# Substitutions in a minibinder against an archaeal PepSY domain-containing protein

The target, a PepSY domain-containing protein from Archaea (possibly a single domain of it): MPKLNVKDVSLIVREYFDEIKKSKFIFDIISVELEEDEEVWSVECEITNVFEEEPRQYEIMVDDETGDILNVCETTI

The starting design, a 68-residue minibinder: SRSIAEEIYIMSAEELLRELRRNGMPDISYEEALLLFVPNPGSEEARREQRRLAKRVHRVLKAARAAA

Backbone model:
């Protein structure tokens, strides 16, 4: 049984971006999925800030046991 | 201070490889380290490998930071 839920994971990822972004941004979740075998959450999201015309997309991995962000990868096409 | 994930994000693959080899993954290959930087790898097996690698790398670097 997972230790986190979708709300927990979404908040963890939002707080990560709050910490690293210096300006106001719009945060949109594209998907949140638990990969049960590895006990890792995969989060796809989209960040738009006031200085950019196009949104940036990211994949974020969150550890279900600890809530730590394990990896961040920009996936913007 | 920066999270482990942020530190990895700003590293080159070569920097990460050196850190991992020094701190508990002496046999990790350059190709394996590169997997962490690949957005959406093409197969389900590659995606699983990437997730497992991310957990192991995070554990290794977190332990190294705690020992410093």

The site is mostly β-strand. It combines acidic target residues (E35, E38, E59, D68) with nonpolar ones (V40, M61, I69, L70, V72, C73), and a target helix adds Y16 and I20. Binder helix 4 runs from the target's E35 and E38 across to D68, helix 1 sits against I20, I69 and V72, and helix 3 and the following loop meet N71, C73 and T75.

All structures and changes in binding here are predictions, not measurements. Each candidate is built on and compared with the parent sequence, meaning the best design so far.

## Candidate 1: I8K

Binder I8, in helix 1, only grazes target L70 and N71. Computationally, the binder carrying I8K binds less favorably than the parent sequence, which stays.

The lysine hydrogen-bonds to the backbone of target I69 and rests on L70, while binder K55 and H58 add contacts to target L70 and D68, respectively. Taking a charged group partly out of water may cost more than these contacts return.

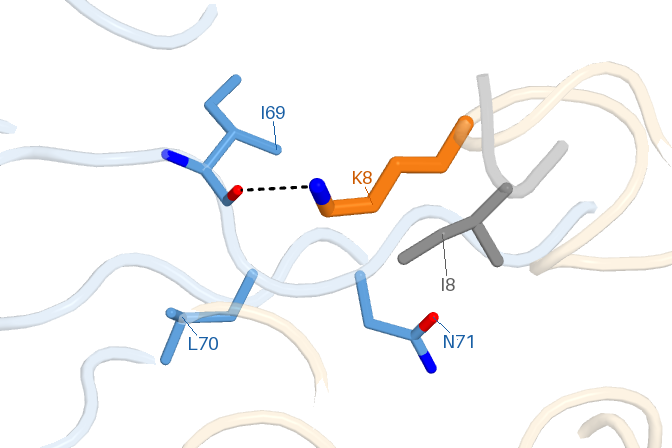
I8K near target I69, L70 and N71, with the old binder laid onto the new pose, the old side chain gray, the new one orange and target residues blue. These views use one predicted model apiece and draw its polar contacts as dashes; the description keeps to bonds found in a majority of the models.

## Candidate 2: Q50H

In helix 4, binder Q50 lies against target M61. The predicted affinity of the Q50H variant comes out behind that of the parent sequence, so it is dropped.

Histidine keeps the M61 contact and adds a hydrogen bond to target N71. The contacts don't explain the loss, though a rigid ring may fit less easily than glutamine.

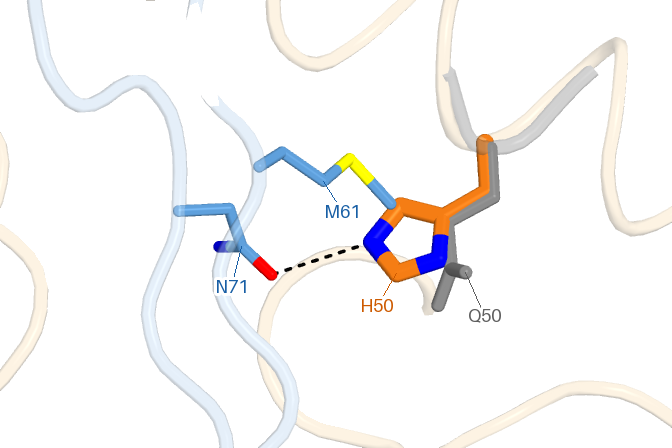
Q50H with target M61 and N71.

## Candidate 3: Q50R

The same glutamine over target M61 now becomes arginine. Should the binder carry Q50R, its affinity is expected to rise, and this candidate becomes the parent sequence.

Arginine still covers M61 and reaches target E59 to form a salt bridge. That charge pair plausibly outweighs the loss of the backbone hydrogen bond from binder L36 to target N71.

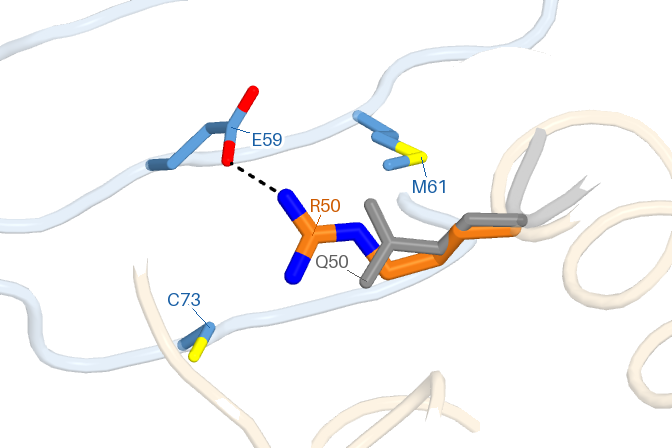
Q50R with target E59, M61 and C73.

## Candidate 4: P39T

Binder P39, in the loop before helix 4, rests on target C73 and T75. Once P39T is made, the binder is predicted to grip more loosely than the parent sequence does, so proline stays.

Threonine touches C73 but loses T75, although binder L36 recovers its hydrogen bond. Without the proline ring, the loop may also be harder to hold in its binding shape.

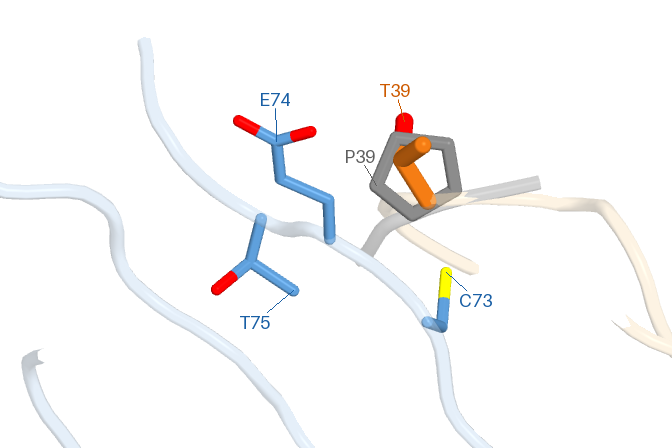
P39T beside target C73, E74 and T75.

## Candidate 5: R51L

Binder R51, in helix 4, packs against target E35, E38, V40 and M61 and forms salt bridges with both glutamates. If I had to sum up the prediction for R51L, it'd be worse, and by a long way. The parent sequence stands.

Leucine still touches E35, E38 and M61, but V40 and the salt bridges are lost. Binder R47 pairs with E35 instead, apparently a poor replacement for a positive charge placed between the two acids.

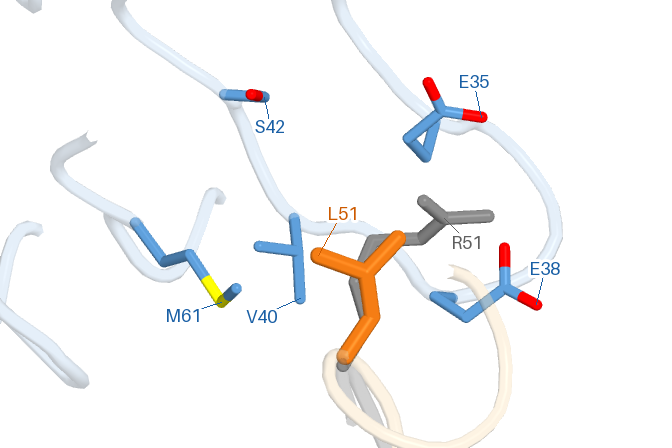
R51L among target E35, E38, V40, S42 and M61.

## Candidate 6: V38I and R51H

Binder V38, a loop residue that just brushes target C73, becomes isoleucine, while R51, the partner of target E35 and E38, becomes histidine. The pair is a large loss for predicted binding, and neither is kept.

I38 makes no lasting contact. H51 preserves the arginine's packing partners but not its salt bridges, as suits a shorter, mostly neutral side chain. Given R51L, I suspect position 51, but this candidate cannot separate the two substitutions.

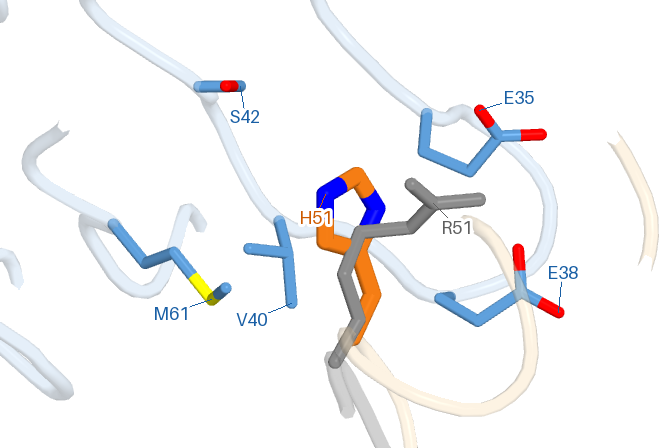
R51H among target E35, E38, V40, S42 and M61.

## Candidate 7: A5V

Binder A5, in helix 1, sits against target I69. In the computed comparison, the binder carrying A5V binds less well than the parent sequence and is set aside.

Valine touches target N71 and V72 as well as I69, but binder Y9 loses its contact with V72. The branched side chain may crowd this spot and displace the tyrosine one turn along.

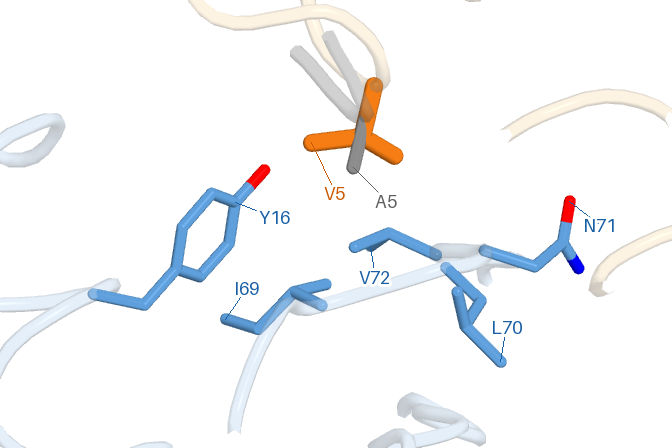
A5V with target Y16, I69, L70, N71 and V72.

## Candidate 8: E19V and V38P

Binder E19, in helix 2, has no stable contact with the target, and binder V38 only skims target C73. Set against the parent sequence, the modelled affinity of the E19V and V38P variant comes out ahead. Both substitutions join Q50R in the new parent sequence.

V19 stays out of the interface. P38 settles onto C73, while binder P39 leaves C73 and T75. Binder L36 regains its backbone hydrogen bond to target N71, and binder N40 gains a hydrogen bond to target E59. Adjacent prolines may stiffen the loop in a useful shape, though a contribution from E19V cannot be excluded.

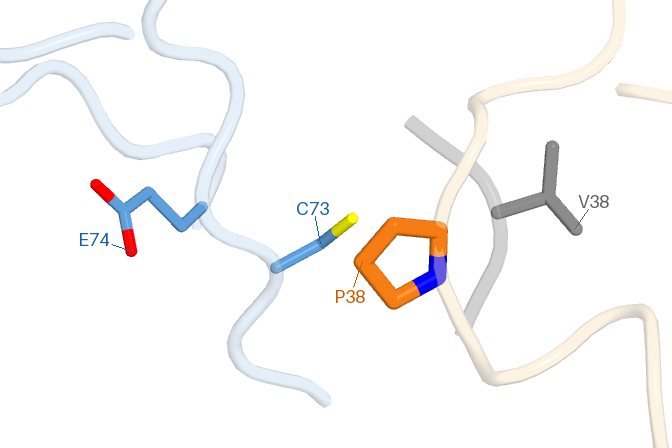
V38P beside target C73 and E74.

## Candidate 9: I8K

In this parent sequence, binder I8 has no persistent target contact. Should the binder carry I8K, its predicted affinity will fall, so isoleucine stays.

This time lysine finds no partner, and the contacts gained elsewhere don't account for the result. With lysine behind in both backgrounds, isoleucine may be helping to position helix 1.

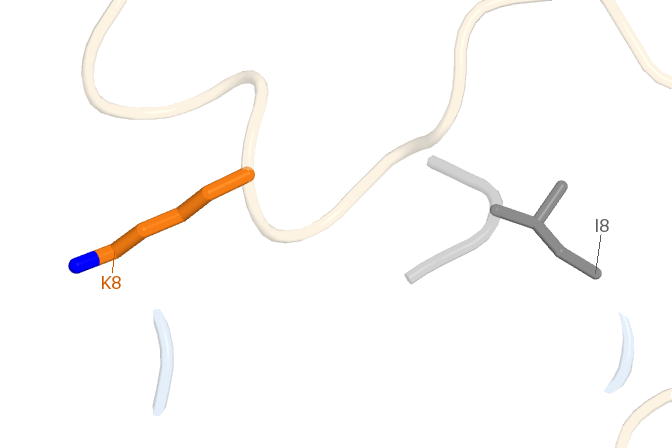
I8K with the old binder laid onto the new pose and no target residue close enough to draw.

## Candidate 10: A54H

Binder A54, in helix 4, is just within reach of target M61, L70 and N71. Once A54H is made, the modelled grip is far looser than that of the parent sequence, and the substitution is discarded.

Histidine presses on M61 and N71, but binder L36 loses its hydrogen bond to N71, P38 leaves target C73, and R50 loses its salt bridge to target E59. The ring probably acts as a wedge where there is room for little more than a methyl group.

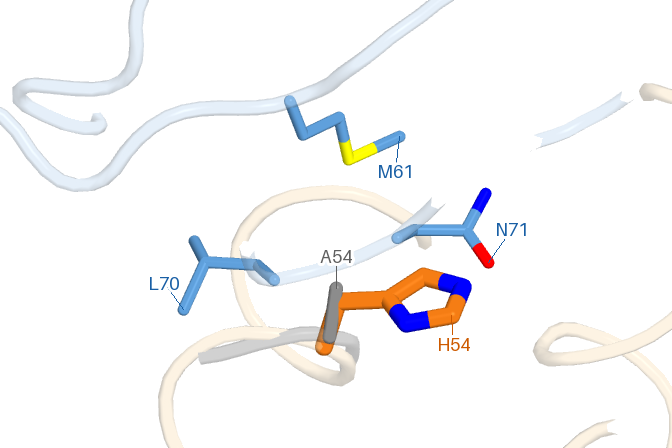
A54H with target M61, L70 and N71.

## Candidate 11: K55R

Binder K55, in helix 4, hydrogen-bonds to the backbone of target E38 and lies along target V40. My short summary of the prediction for K55R is much worse. Lysine stays.

The variant cannot be placed on the target with confidence, so its contacts are unknown. Since the charge is unchanged, lysine's size and hydrogen-bonding geometry may be what matters.

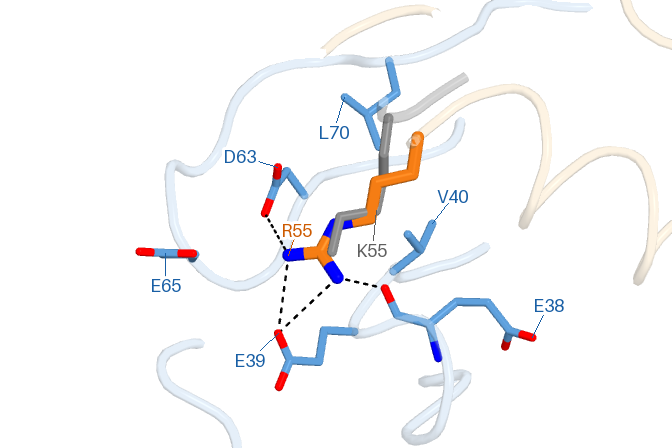
K55R near target E38, E39, V40, D63, E65 and L70.

## Candidate 12: E6V

Binder E6, in helix 1, hydrogen-bonds to target Y16 in the current parent sequence. E6V is a loss for computed binding and is not carried forward.

Valine packs against target Y16 and I20, and binder A54 moves onto target L70, but the hydrogen bond is gone. A longer polar residue may suit this edge better, and valine is also a poorer helix former.

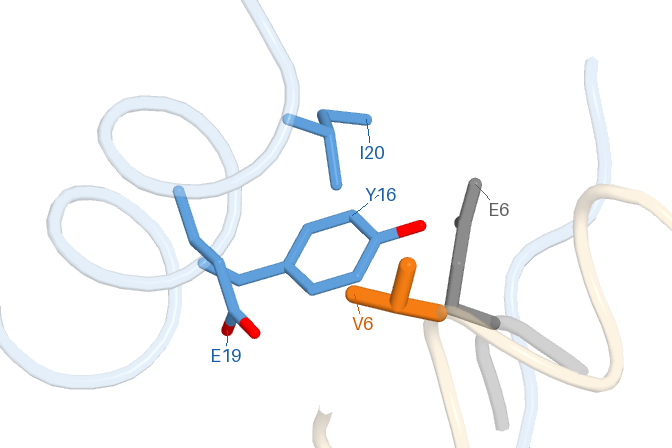
E6V facing target Y16, E19 and I20.

## Candidate 13: A5Y and K55N

Binder A5 touches target I69, and binder K55 engages target V40 and the E38 backbone. Computationally, the binder carrying A5Y and K55N binds far less favorably than the parent sequence, which is retained.

No reliable bound arrangement emerges. Tyrosine could be too bulky and asparagine too short, in line with the earlier substitutions at these positions, but the blame cannot be divided.

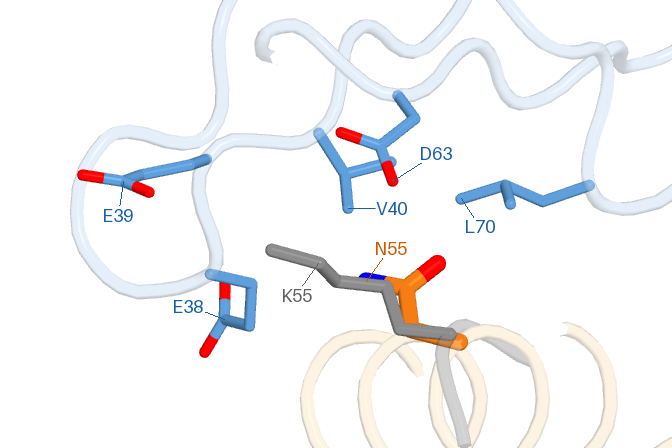
K55N near target E38, E39, V40, D63 and L70, with the variant laid onto the earlier design's pose.

## Candidate 14: R51Y and K55R

Binder R51 bridges target E35 and E38, and binder K55 holds the backbone of that same E38. The predicted affinity of the R51Y and K55R variant comes out far behind the parent sequence's, so both are dropped.

Tyrosine keeps the packing partners of R51 without the salt bridges. R55 hydrogen-bonds to the backbone of target E38 and E39 and pairs with target D63, but leaves V40. Either substitution could be responsible, since K55R alone and uncharged replacements for R51 have already fared badly.

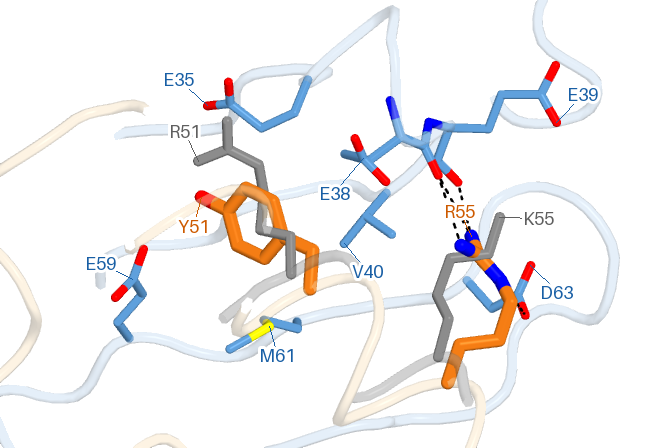
R51Y and K55R with target E35, E38, E39, V40, E59, M61 and D63.

## Candidate 15: Y9M and R52H

Binder Y9, in helix 1, rests on target V72, and binder R52, in helix 4, forms a salt bridge with target E38. Should the binder carry Y9M and R52H, its affinity is expected to fall sharply. The parent sequence is unchanged.

Methionine still touches V72, and histidine packs against E38 with a hydrogen bond in place of the salt bridge. Less positive charge at the acidic patch is a plausible cause, but losing the tyrosine ring may matter too.

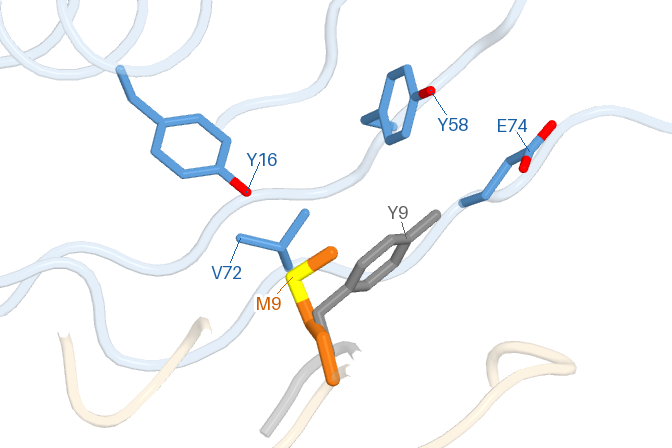
Y9M with target Y16, Y58, V72 and E74.

## Candidate 16: R51K

The binder arginine paired with target E35 and E38 now becomes lysine. Once R51K is made, the binder is predicted to hold the target far more loosely than the parent sequence does, so arginine remains.

Lysine touches the same target residues, yet forms neither salt bridge. Charge alone therefore seems insufficient. Arginine's broad guanidinium group can span neighboring carboxylates, which none of the replacements tried here manages.

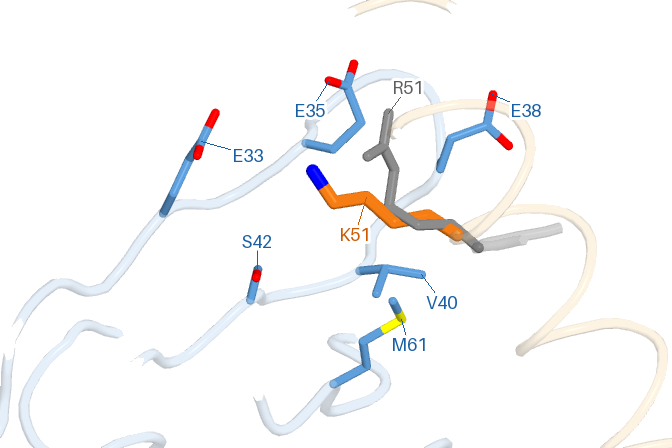
R51K among target E33, E35, E38, V40, S42 and M61.

## Candidate 17: R50Q

Binder R50 covers target M61 and pairs with target E59, and R50Q restores the starting residue. In a word, the prediction is better. This becomes the parent sequence, still carrying E19V and V38P.

Glutamine keeps M61 and gives up the salt bridge, while binder L36 now packs against target N71. Arginine is thus favored with the original loop and disfavored with the altered one. Perhaps its salt bridge is worth less once binder N40 also engages E59. It pays to retest an accepted substitution after its surroundings change.

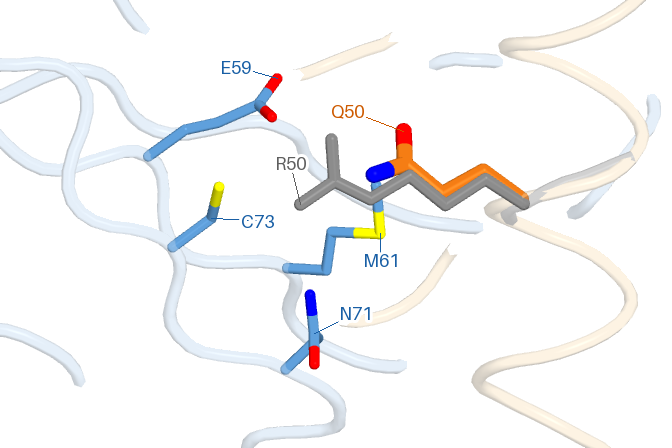
R50Q with target E59, M61, N71 and C73.

## Candidate 18: E6S and H58N

Binder E6 now lies against target I20, and binder H58, in helix 4, rests on target D68 and L70. Together, E6S and H58N are a loss for predicted binding, and neither is kept.

Serine scarcely reaches target Y16 and I20. Asparagine keeps L70 and trades packing on D68 for a hydrogen bond. Both side chains are smaller, so reduced surface coverage at either position may be the cause.

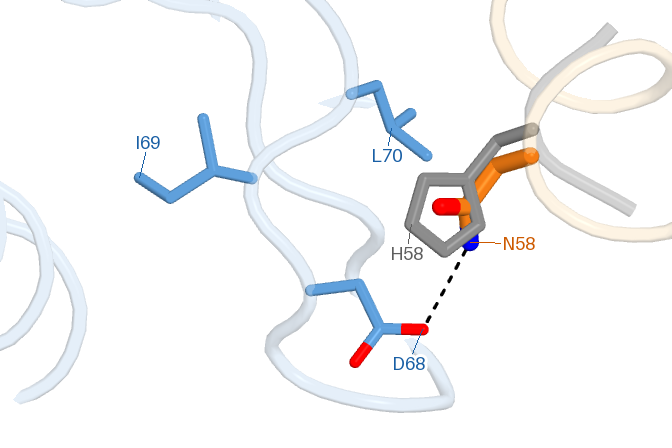
H58N beside target D68, I69 and L70.

## The resulting design

The best design overall is candidate 17: SRSIAEEIYIMSAEELLRVLRRNGMPDISYEEALLLFPPNPGSEEARREQRRLAKRVHRVLKAARAAA

It differs from the start only by E19V and V38P, since position 50 is back to glutamine. Its predicted binding is far better than the starting design's, and its interface is modelled with confidence.

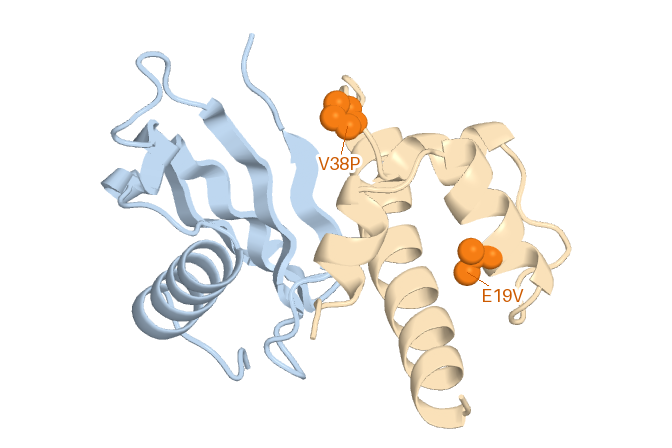
The whole final complex, with the target pale blue, the binder pale orange and the side chains that differ from the start as orange spheres.

## What this target wants from a binder

The predictions favor a basic helix laid across the target's acidic residues, with particular side chains in particular places. The clearest preferences are arginine at binder position 51, bridging target E35 and E38, and lysine at 55, meeting target V40 and the E38 backbone. In the final model, binder R52, R47 and K62 also pair with target E38, E59 and D68, respectively, though none is tested alone.

Around that core, the predictions favor alanine at binder positions 5 and 54, glutamate at 6, isoleucine at 8 and proline at 39 (tested only in the original loop). Proline at 38, against target C73, is favored together with V19, and in that setting glutamine at 50 is preferred over arginine. Binder Y9 and H58 supply ring packing on target V72 and L70, with evidence only from paired substitutions.

They argue against bulk at binder positions 5 and 54, histidine at 50, and treating lysine and arginine as interchangeable at 51 or 55. Added contacts alone are a poor guide, since several candidates gain them and still lose predicted affinity.